Our target is a HEAT repeat protein from Strongyloidea: METFNRLTAMSRRDPDWFSNCPRKGELFKNIDRILADDRWEVQHQCIKFLQEAMPTFGSNLEYCVCYLMPNLVPKLGSSKITVRKISVQAIQTFLRQKPDALGPILKTLSNFLLTSTERATKTEVVREFPAMFIPELVQCDWSLFLDAMTKLMATSESESAECAAIAAKKLEVYLGKDTFNRLLSDLSASQQKDYMRFSKNIVIAAEPQAGGGVDS

Our starting binder is a nanobody, numbered sequentially along its chain: QVQLQESGGGLVQAGGSLRLSCATSTHSSNIKSMAWFRQAPGKEREFVAVLLLRAGITDYANSVKNRFTISRDNAKNTVYLQMNSLKPEDTAVYYCAAADKLVLKAPPEEFDNWGQGTQVTVSS

The predicted pose of the binder on its target:
């Protein structure tokens, strides 16, 4: 297996190297395998390569959605802090290049949160995911994220429920009240009730909004 | 009702490190958030760091991000502020604060209980 240090050096030296790579599909399949089941040191190097090389992928970014995100998103919950941090940076870099991939990534996140049995990993993913509330994505559709967070609030795990409530409150601050309330109103009555119950005890300082005439 | 006591302040050269401690009283069962604030002479009290005790979520002022770390002792009612790479601009009285709500990066008014403060002086 070729080391990711060599791939990173090739990417830096030749910005067109990826467009000229003859076996792109095999490269992504190998990366996906490493993210699923390899040593954390190799995973870190792999994600670092992705973060640095993604700006050169062009139209090949579509492969990242299909082959990489199902195993990359869970790395936000890695037991290794350095893997968590490089995973945040890689997903941010990807979403800056391809904002329309947010929907598929949120579907991947929702499926992971609903099906994974790794409680500590799920909780850490919920803690880290609000790092994706970047300016480039504020106009995107966040409804799947809010749906996933409010479903987690209904779980019996108090740490996970608090983390999900805080993530949803951060989304409210990020989107603004009007947009957020429209998303919330599309959810079930129990999901709306759960959010209201948790949010009254959460305080996050809001940035001044343009036209901030909404009174208490 | 909650009493907070800071310790660990002192004089240190620029580039040095200090660790502040905040001990809580026996009435701390309702505390959900613990924070550090600081106040330099002639300035307003400013947010430094916060920890949500159950959720484990932390947040930091931009001026201290990646240099300061808030944490707690799992066995004790003690919250710490590890301050690395200290600068003269970090010179201030540091206050521990507590709230019975989940408070993130917020003004001092959102915190119900305060310690008396500990002086940190960073010499150039």

Every structure and every change in binding here comes from prediction, not from measurement.

The first trial makes two mutations in the binder's CDR3, L102V and L104S. L102 rests against the target's E162, I166 and I202 and forms backbone hydrogen bonds with N201 and V203. L104 pairs its backbone with the target's V203 and leans on I204. Together, the mutations are predicted to destabilize the complex, so the starting design remains our reference, the best design so far. The variant has no reliable pose to inspect, but shortening both leucines probably removes useful hydrophobic contact.

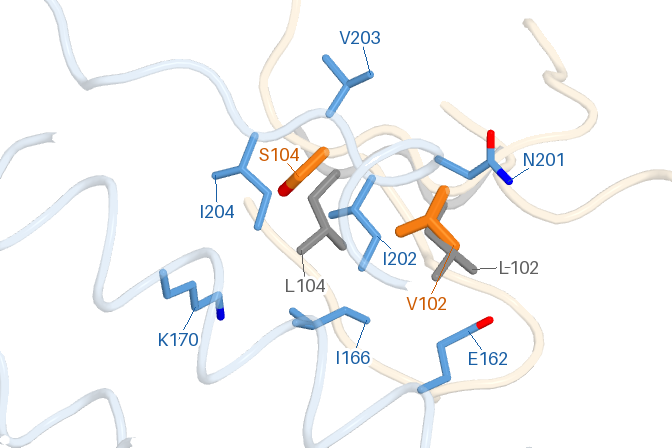
L102V and L104S, with old side chains in gray, new ones in orange, and target residues including E162, I166, I202 and I204 in blue. Here and below, any dashes link polar atoms that lie close in one sampled model; the description keeps to bonds found in a majority of the models.

Next come D100P and V103T, also in CDR3. D100 has no lasting contact with the target, while V103 lies against the target's V203. This pair comes out ahead in the prediction and becomes the reference. P100 still has no steady partner and T103 still meets V203, so the contacts don't explain the gain. Proline may stiffen the loop in a useful shape, though this trial can't separate the mutations.

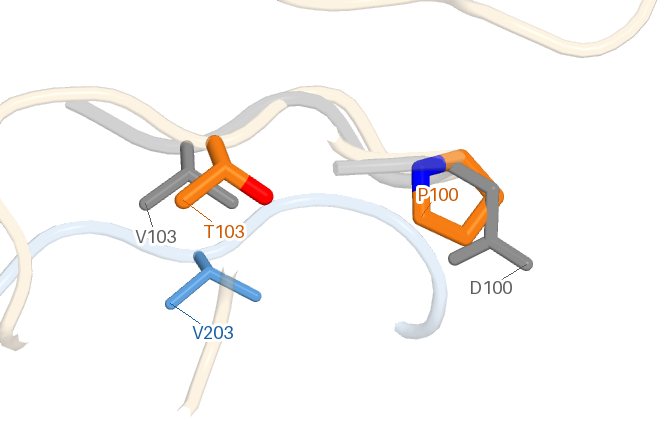
V103T and D100P, shown with the target's V203.

The third trial pairs I57V in CDR2 with K101Y in CDR3. In the reference, I57 touches the target's R127, C163 and I166, and K101 touches its N201 and V203. Predicted affinity decreases sharply, and neither mutation is kept. The binder can't be placed with confidence. Valine may underfill its spot on the helices, or the tyrosine ring may fit poorly beside the target's strand.

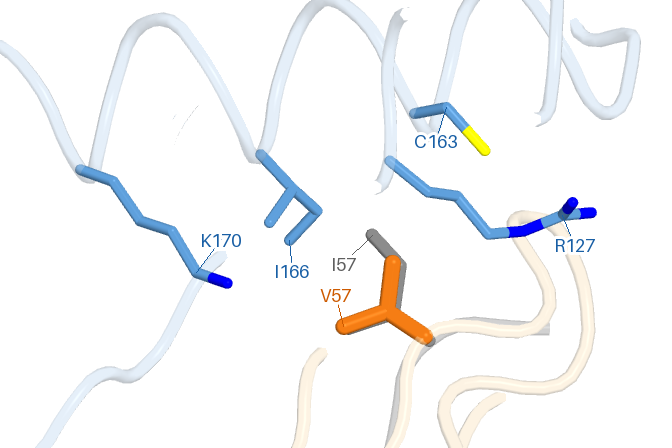
I57V, overlaid on the reference pose, near the target's R127, C163, I166 and K170.

Now consider G56R, in CDR2, where the glycine only grazes the target's R127. The mutation is computed to be favorable, and we carry it forward. R56 forms a salt bridge with the target's E159. It also sits near the like charge of R127, and the binder's K105 loses its backbone hydrogen bond to the target's A205, but the new charge pair apparently outweighs these costs.

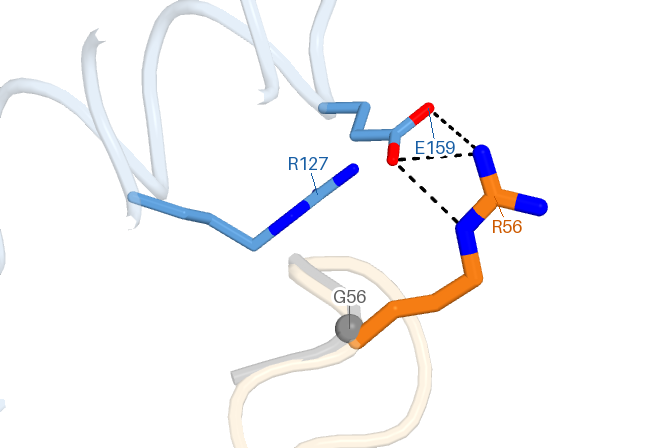
G56R with the target's R127 and E159.

Trial five is L52P, at a CDR2 leucine that leans on the target's I166. It comes out far behind in the prediction, and the leucine stays. No dependable pose emerges. Losing the hydrophobic contact is a likely cause, and proline may also distort the backbone.

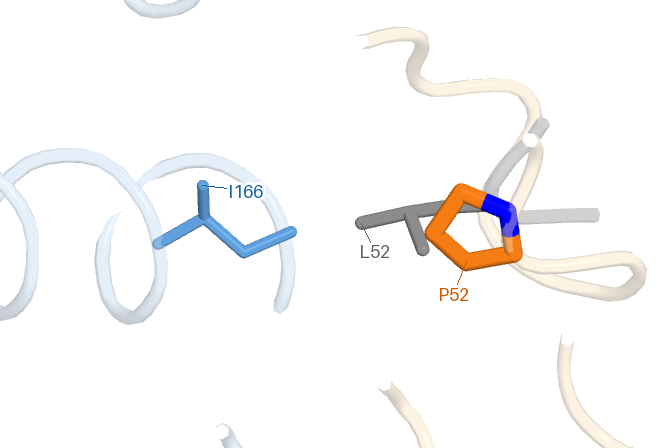
L52P beside the target's I166.

Then we have A55P with L102I. In CDR2, the backbone of A55 hydrogen bonds to the target's R127. L102, remember, sits among the target's E162, I166 and I202 while bonding to the backbone of N201 and V203. The pair is predicted to destabilize the complex greatly and is dropped. Without a trustworthy pose, we can only suspect that proline bends CDR2, or that isoleucine, branching nearer the backbone, fits the leucine's place badly.

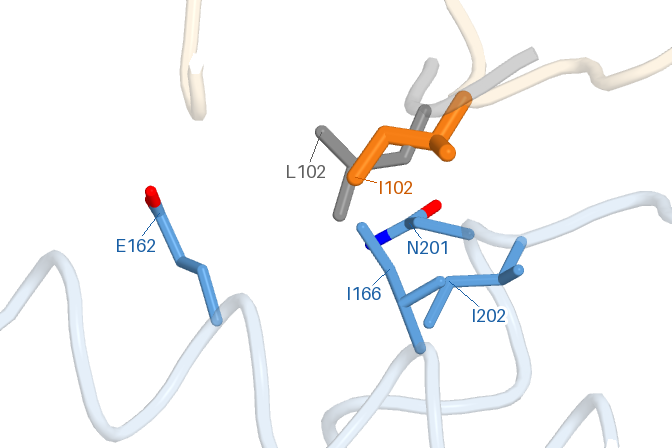
L102I among the target's E162, I166, N201 and I202.

Trial seven combines I57A and L104D. I57 covers the target's R127, C163 and I166, and L104 runs along its V203 and I204. This is computed to be strongly unfavorable, so the reference stands. The pose is uncertain, but alanine offers much less hydrophobic surface and aspartate would put a charge beside I204. Either could be costly.

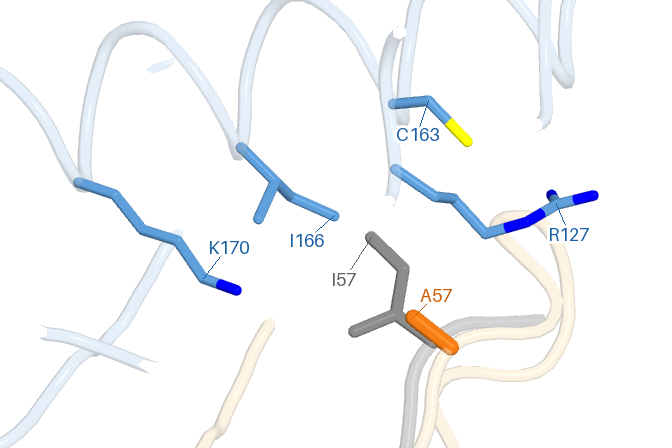
I57A, superimposed on the reference pose, with the target's R127, C163, I166 and K170.

Farther along CDR3 are A106M and E110F. A106 just brushes the target's V203 and A205, and E110 rests on V203. Predicted affinity decreases by a wide margin, and both mutations are discarded. Yet M106 now lies against V203, I204 and A205, and F110 still meets V203. The contacts don't account for the loss; perhaps the bulkier residues strain the loop.

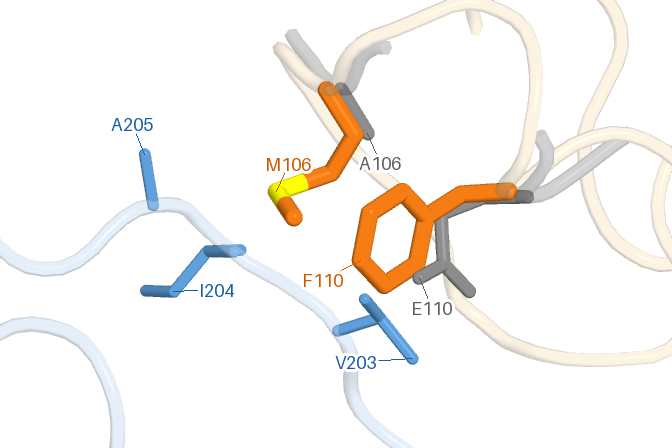
A106M and E110F alongside the target's V203, I204 and A205.

Trial nine makes I57V and L104V, at the isoleucine on the target's R127, C163 and I166 and the leucine along its V203 and I204. The variant comes out behind in the prediction and is set aside. V57 keeps R127 and I166 but no longer reaches C163. V104 keeps the backbone bond to V203 but loses I204. Both residues are still hydrophobic, which suggests that reach matters at one position or both.

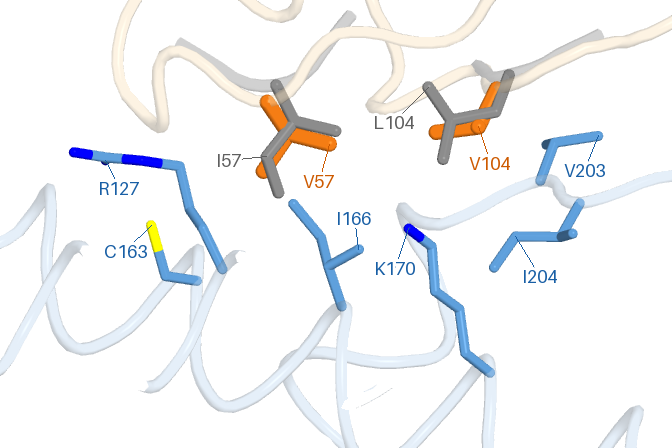
I57V and L104V with target residues including R127, C163, I166, V203 and I204.

Over in CDR1, S28D replaces a serine that has no steady partner on the target. Predicted affinity is about the same, and the reference keeps its serine. The aspartate finds no partner either, presumably because it lies away from the interface.

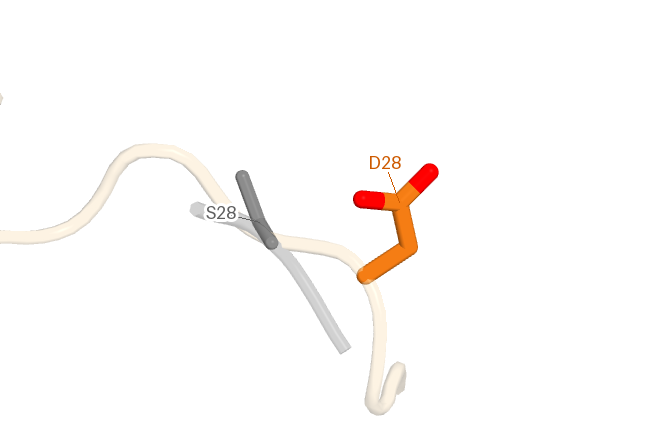
S28D, with no target residue near enough to draw.

Trial eleven brings A99S and K105G to CDR3. A99 makes no regular contact with the target, while K105 lies against the target's E207 and forms a salt bridge with it. The pair is predicted to stabilize the complex, giving us a new reference. S99 remains out of contact, and G105 only skims the target's A205. Elsewhere, the binder's R54 gains a hydrogen bond to the target's S158, while I57 and K101 lose touch with the target's C163 and V203, respectively. These shifts offer no clear explanation. Glycine may let the loop turn more comfortably, but S99 could contribute too.

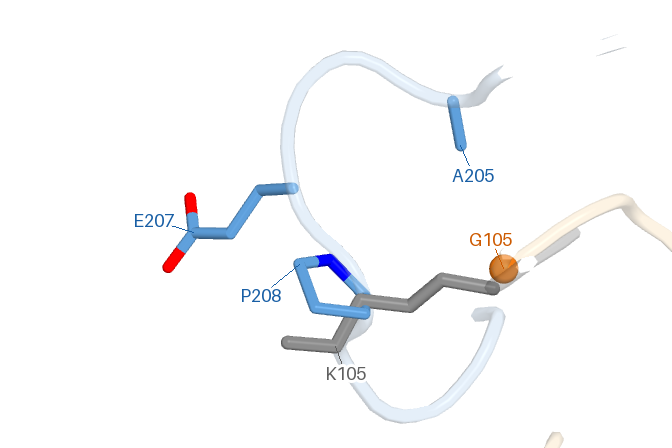
K105G near the target's A205, E207 and P208.

Next, N30S in CDR1 is paired with T103V, which restores the original valine. N30 has no consistent target contact, and T103 rests on the target's V203. The variant comes out level in the prediction and isn't adopted. S30 stays out of contact, V103 meets V203 only lightly, and the binder's P107 settles against the target's A205. These changes seem either minor or offsetting.

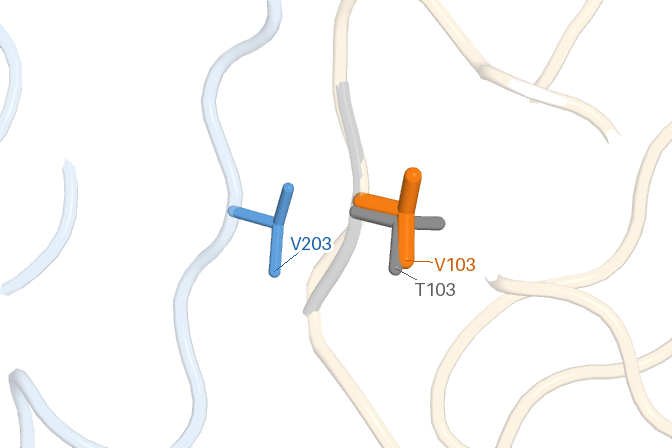
T103V next to the target's V203.

What about T103V alone, again replacing the threonine that lies on the target's V203? It is computed to be roughly neutral, so T103 stays. Valine's contact is fainter, but the two side chains have similar shapes and seem interchangeable here. That points toward D100P as the source of the gain in trial two, although the surrounding sequence has since changed.

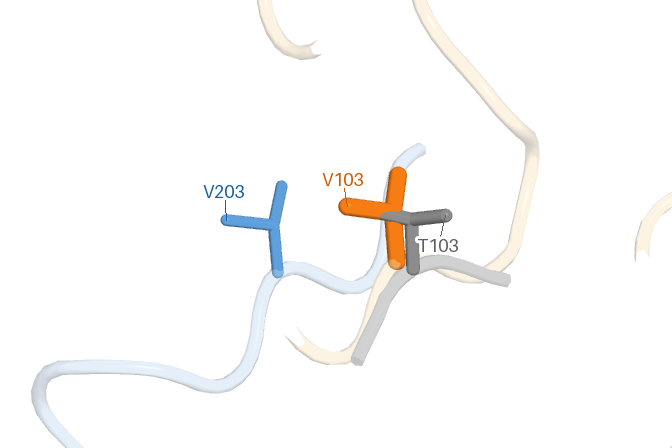
The single mutation T103V, with the target's V203.

Trial fourteen joins K32F in CDR1 with A55G. K32 forms a salt bridge with the target's E162, and A55 has its backbone bond to the target's R127. The prediction puts this variant far behind, and we keep neither mutation. There is no convincing pose. Phenylalanine can't form the salt bridge and glycine may loosen CDR2, but we can't divide the blame.

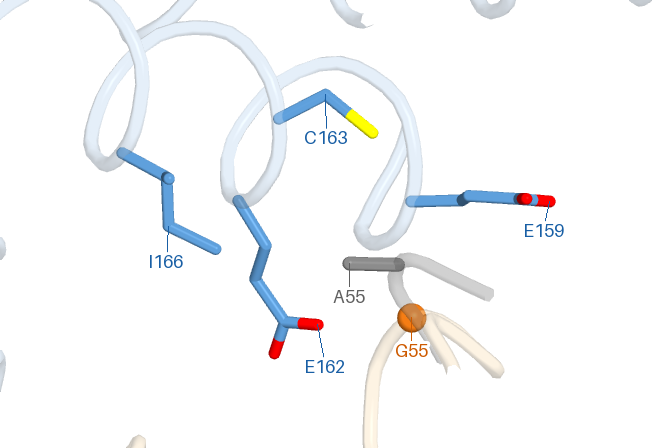
A55G with the target's E159, E162, C163 and I166.

Now take N30S by itself, at an asparagine with no stable target contact. Predicted affinity hardly moves, and the reference is unchanged. S30 doesn't engage the target either. The binder's R54 loses its hydrogen bond to the target's S158, which suggests that this bond is worth little.

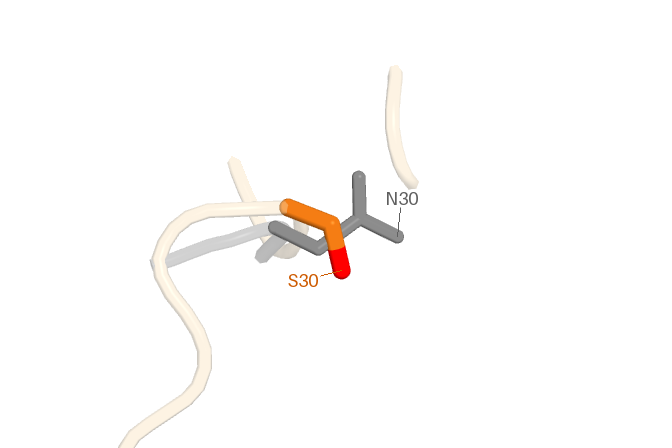
N30S, with no target residue within drawing range.

L52G removes the side chain that rests on the target's I166. This is computed to be highly unfavorable, and L52 is retained. G52 makes no lasting contact. The binder's K101 regains the target's V203, and R54 loses its bond to the target's S158, a loss we just saw tolerated. Taken with L52P, the likeliest reading is that leucine is needed to cover I166, and perhaps to support CDR2.

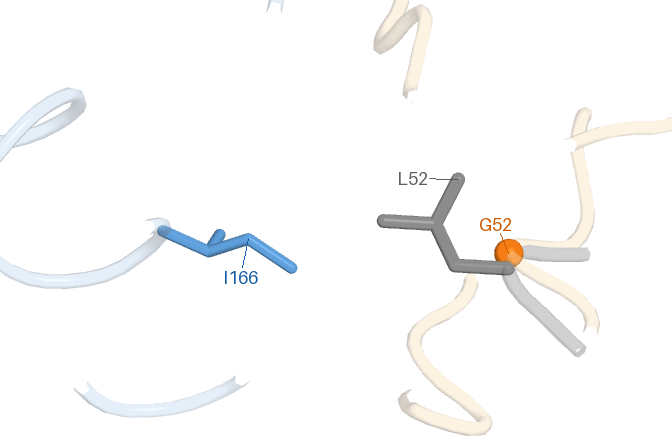
L52G, shown with the target's I166.

Trial seventeen is S29P, at a CDR1 serine that doesn't steadily touch the target. It is predicted to leave the complex about as stable as before, and it isn't carried forward. Proline makes no steady contact either, so this stretch probably tolerates change because it lies outside the interface.

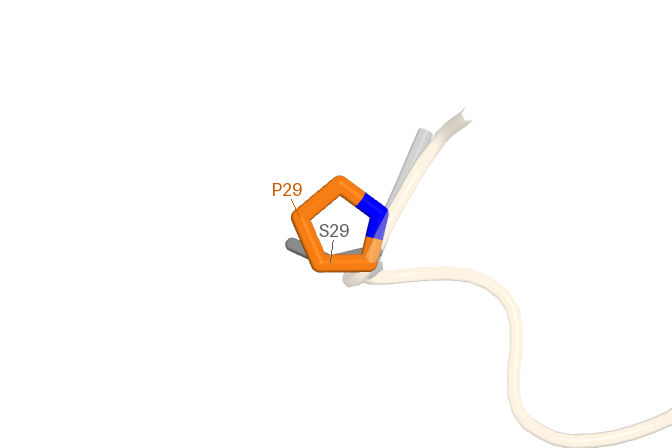
S29P, with no target residue close enough to show.

The best design overall, then, is the reference from trial eleven, carrying G56R, A99S, D100P, V103T and K105G. It comes out far ahead of the start in the prediction, and its interface is modelled with confidence.

Here is its sequence: QVQLQESGGGLVQAGGSLRLSCATSTHSSNIKSMAWFRQAPGKEREFVAVLLLRARITDYANSVKNRFTISRDNAKNTVYLQMNSLKPEDTAVYYCAASPKLTLGAPPEEFDNWGQGTQVTVSS

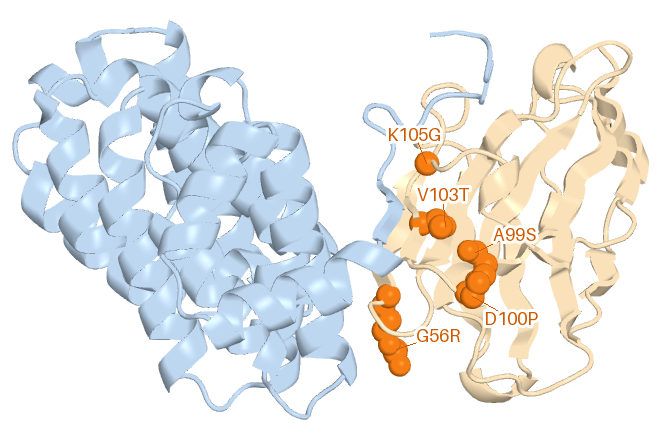
The whole final complex, with the target in pale blue, the binder in pale orange, and side chains that differ from the start as orange spheres.

So what does this target want? On its helices, the predictions favor large aliphatic side chains around I166, supplied by the binder's L52, I57 and L102. The evidence is cleanest for L52, since the others were only changed in pairs. They also favor positive charge facing the acidic patch: the binder's R56 pairs with the target's E159, and K32 and R54 with the target's E162. Of those, only R56 was tested alone. The binder's A55, whose backbone bonds to the target's R127, seems best left as alanine.

Along the target's strand, from about N201 to A205, the predictions favor a CDR3 that pairs backbone to backbone through L102 and L104, with the leucines reaching the target's I202 and I204. Binder position 103 accepts threonine or valine. P100, and S99 together with G105, are favored, possibly through loop shape, while the mutations tried at 28 to 30 make little difference.

The changes to avoid, by these predictions, are proline or glycine at binder positions 52 and 55, and shorter or polar replacements for the interface leucines and isoleucine. Be wary of added bulk too: every variant with a new aromatic residue, at 32, 101 or 110, comes out far behind in the prediction, though each carries a second mutation.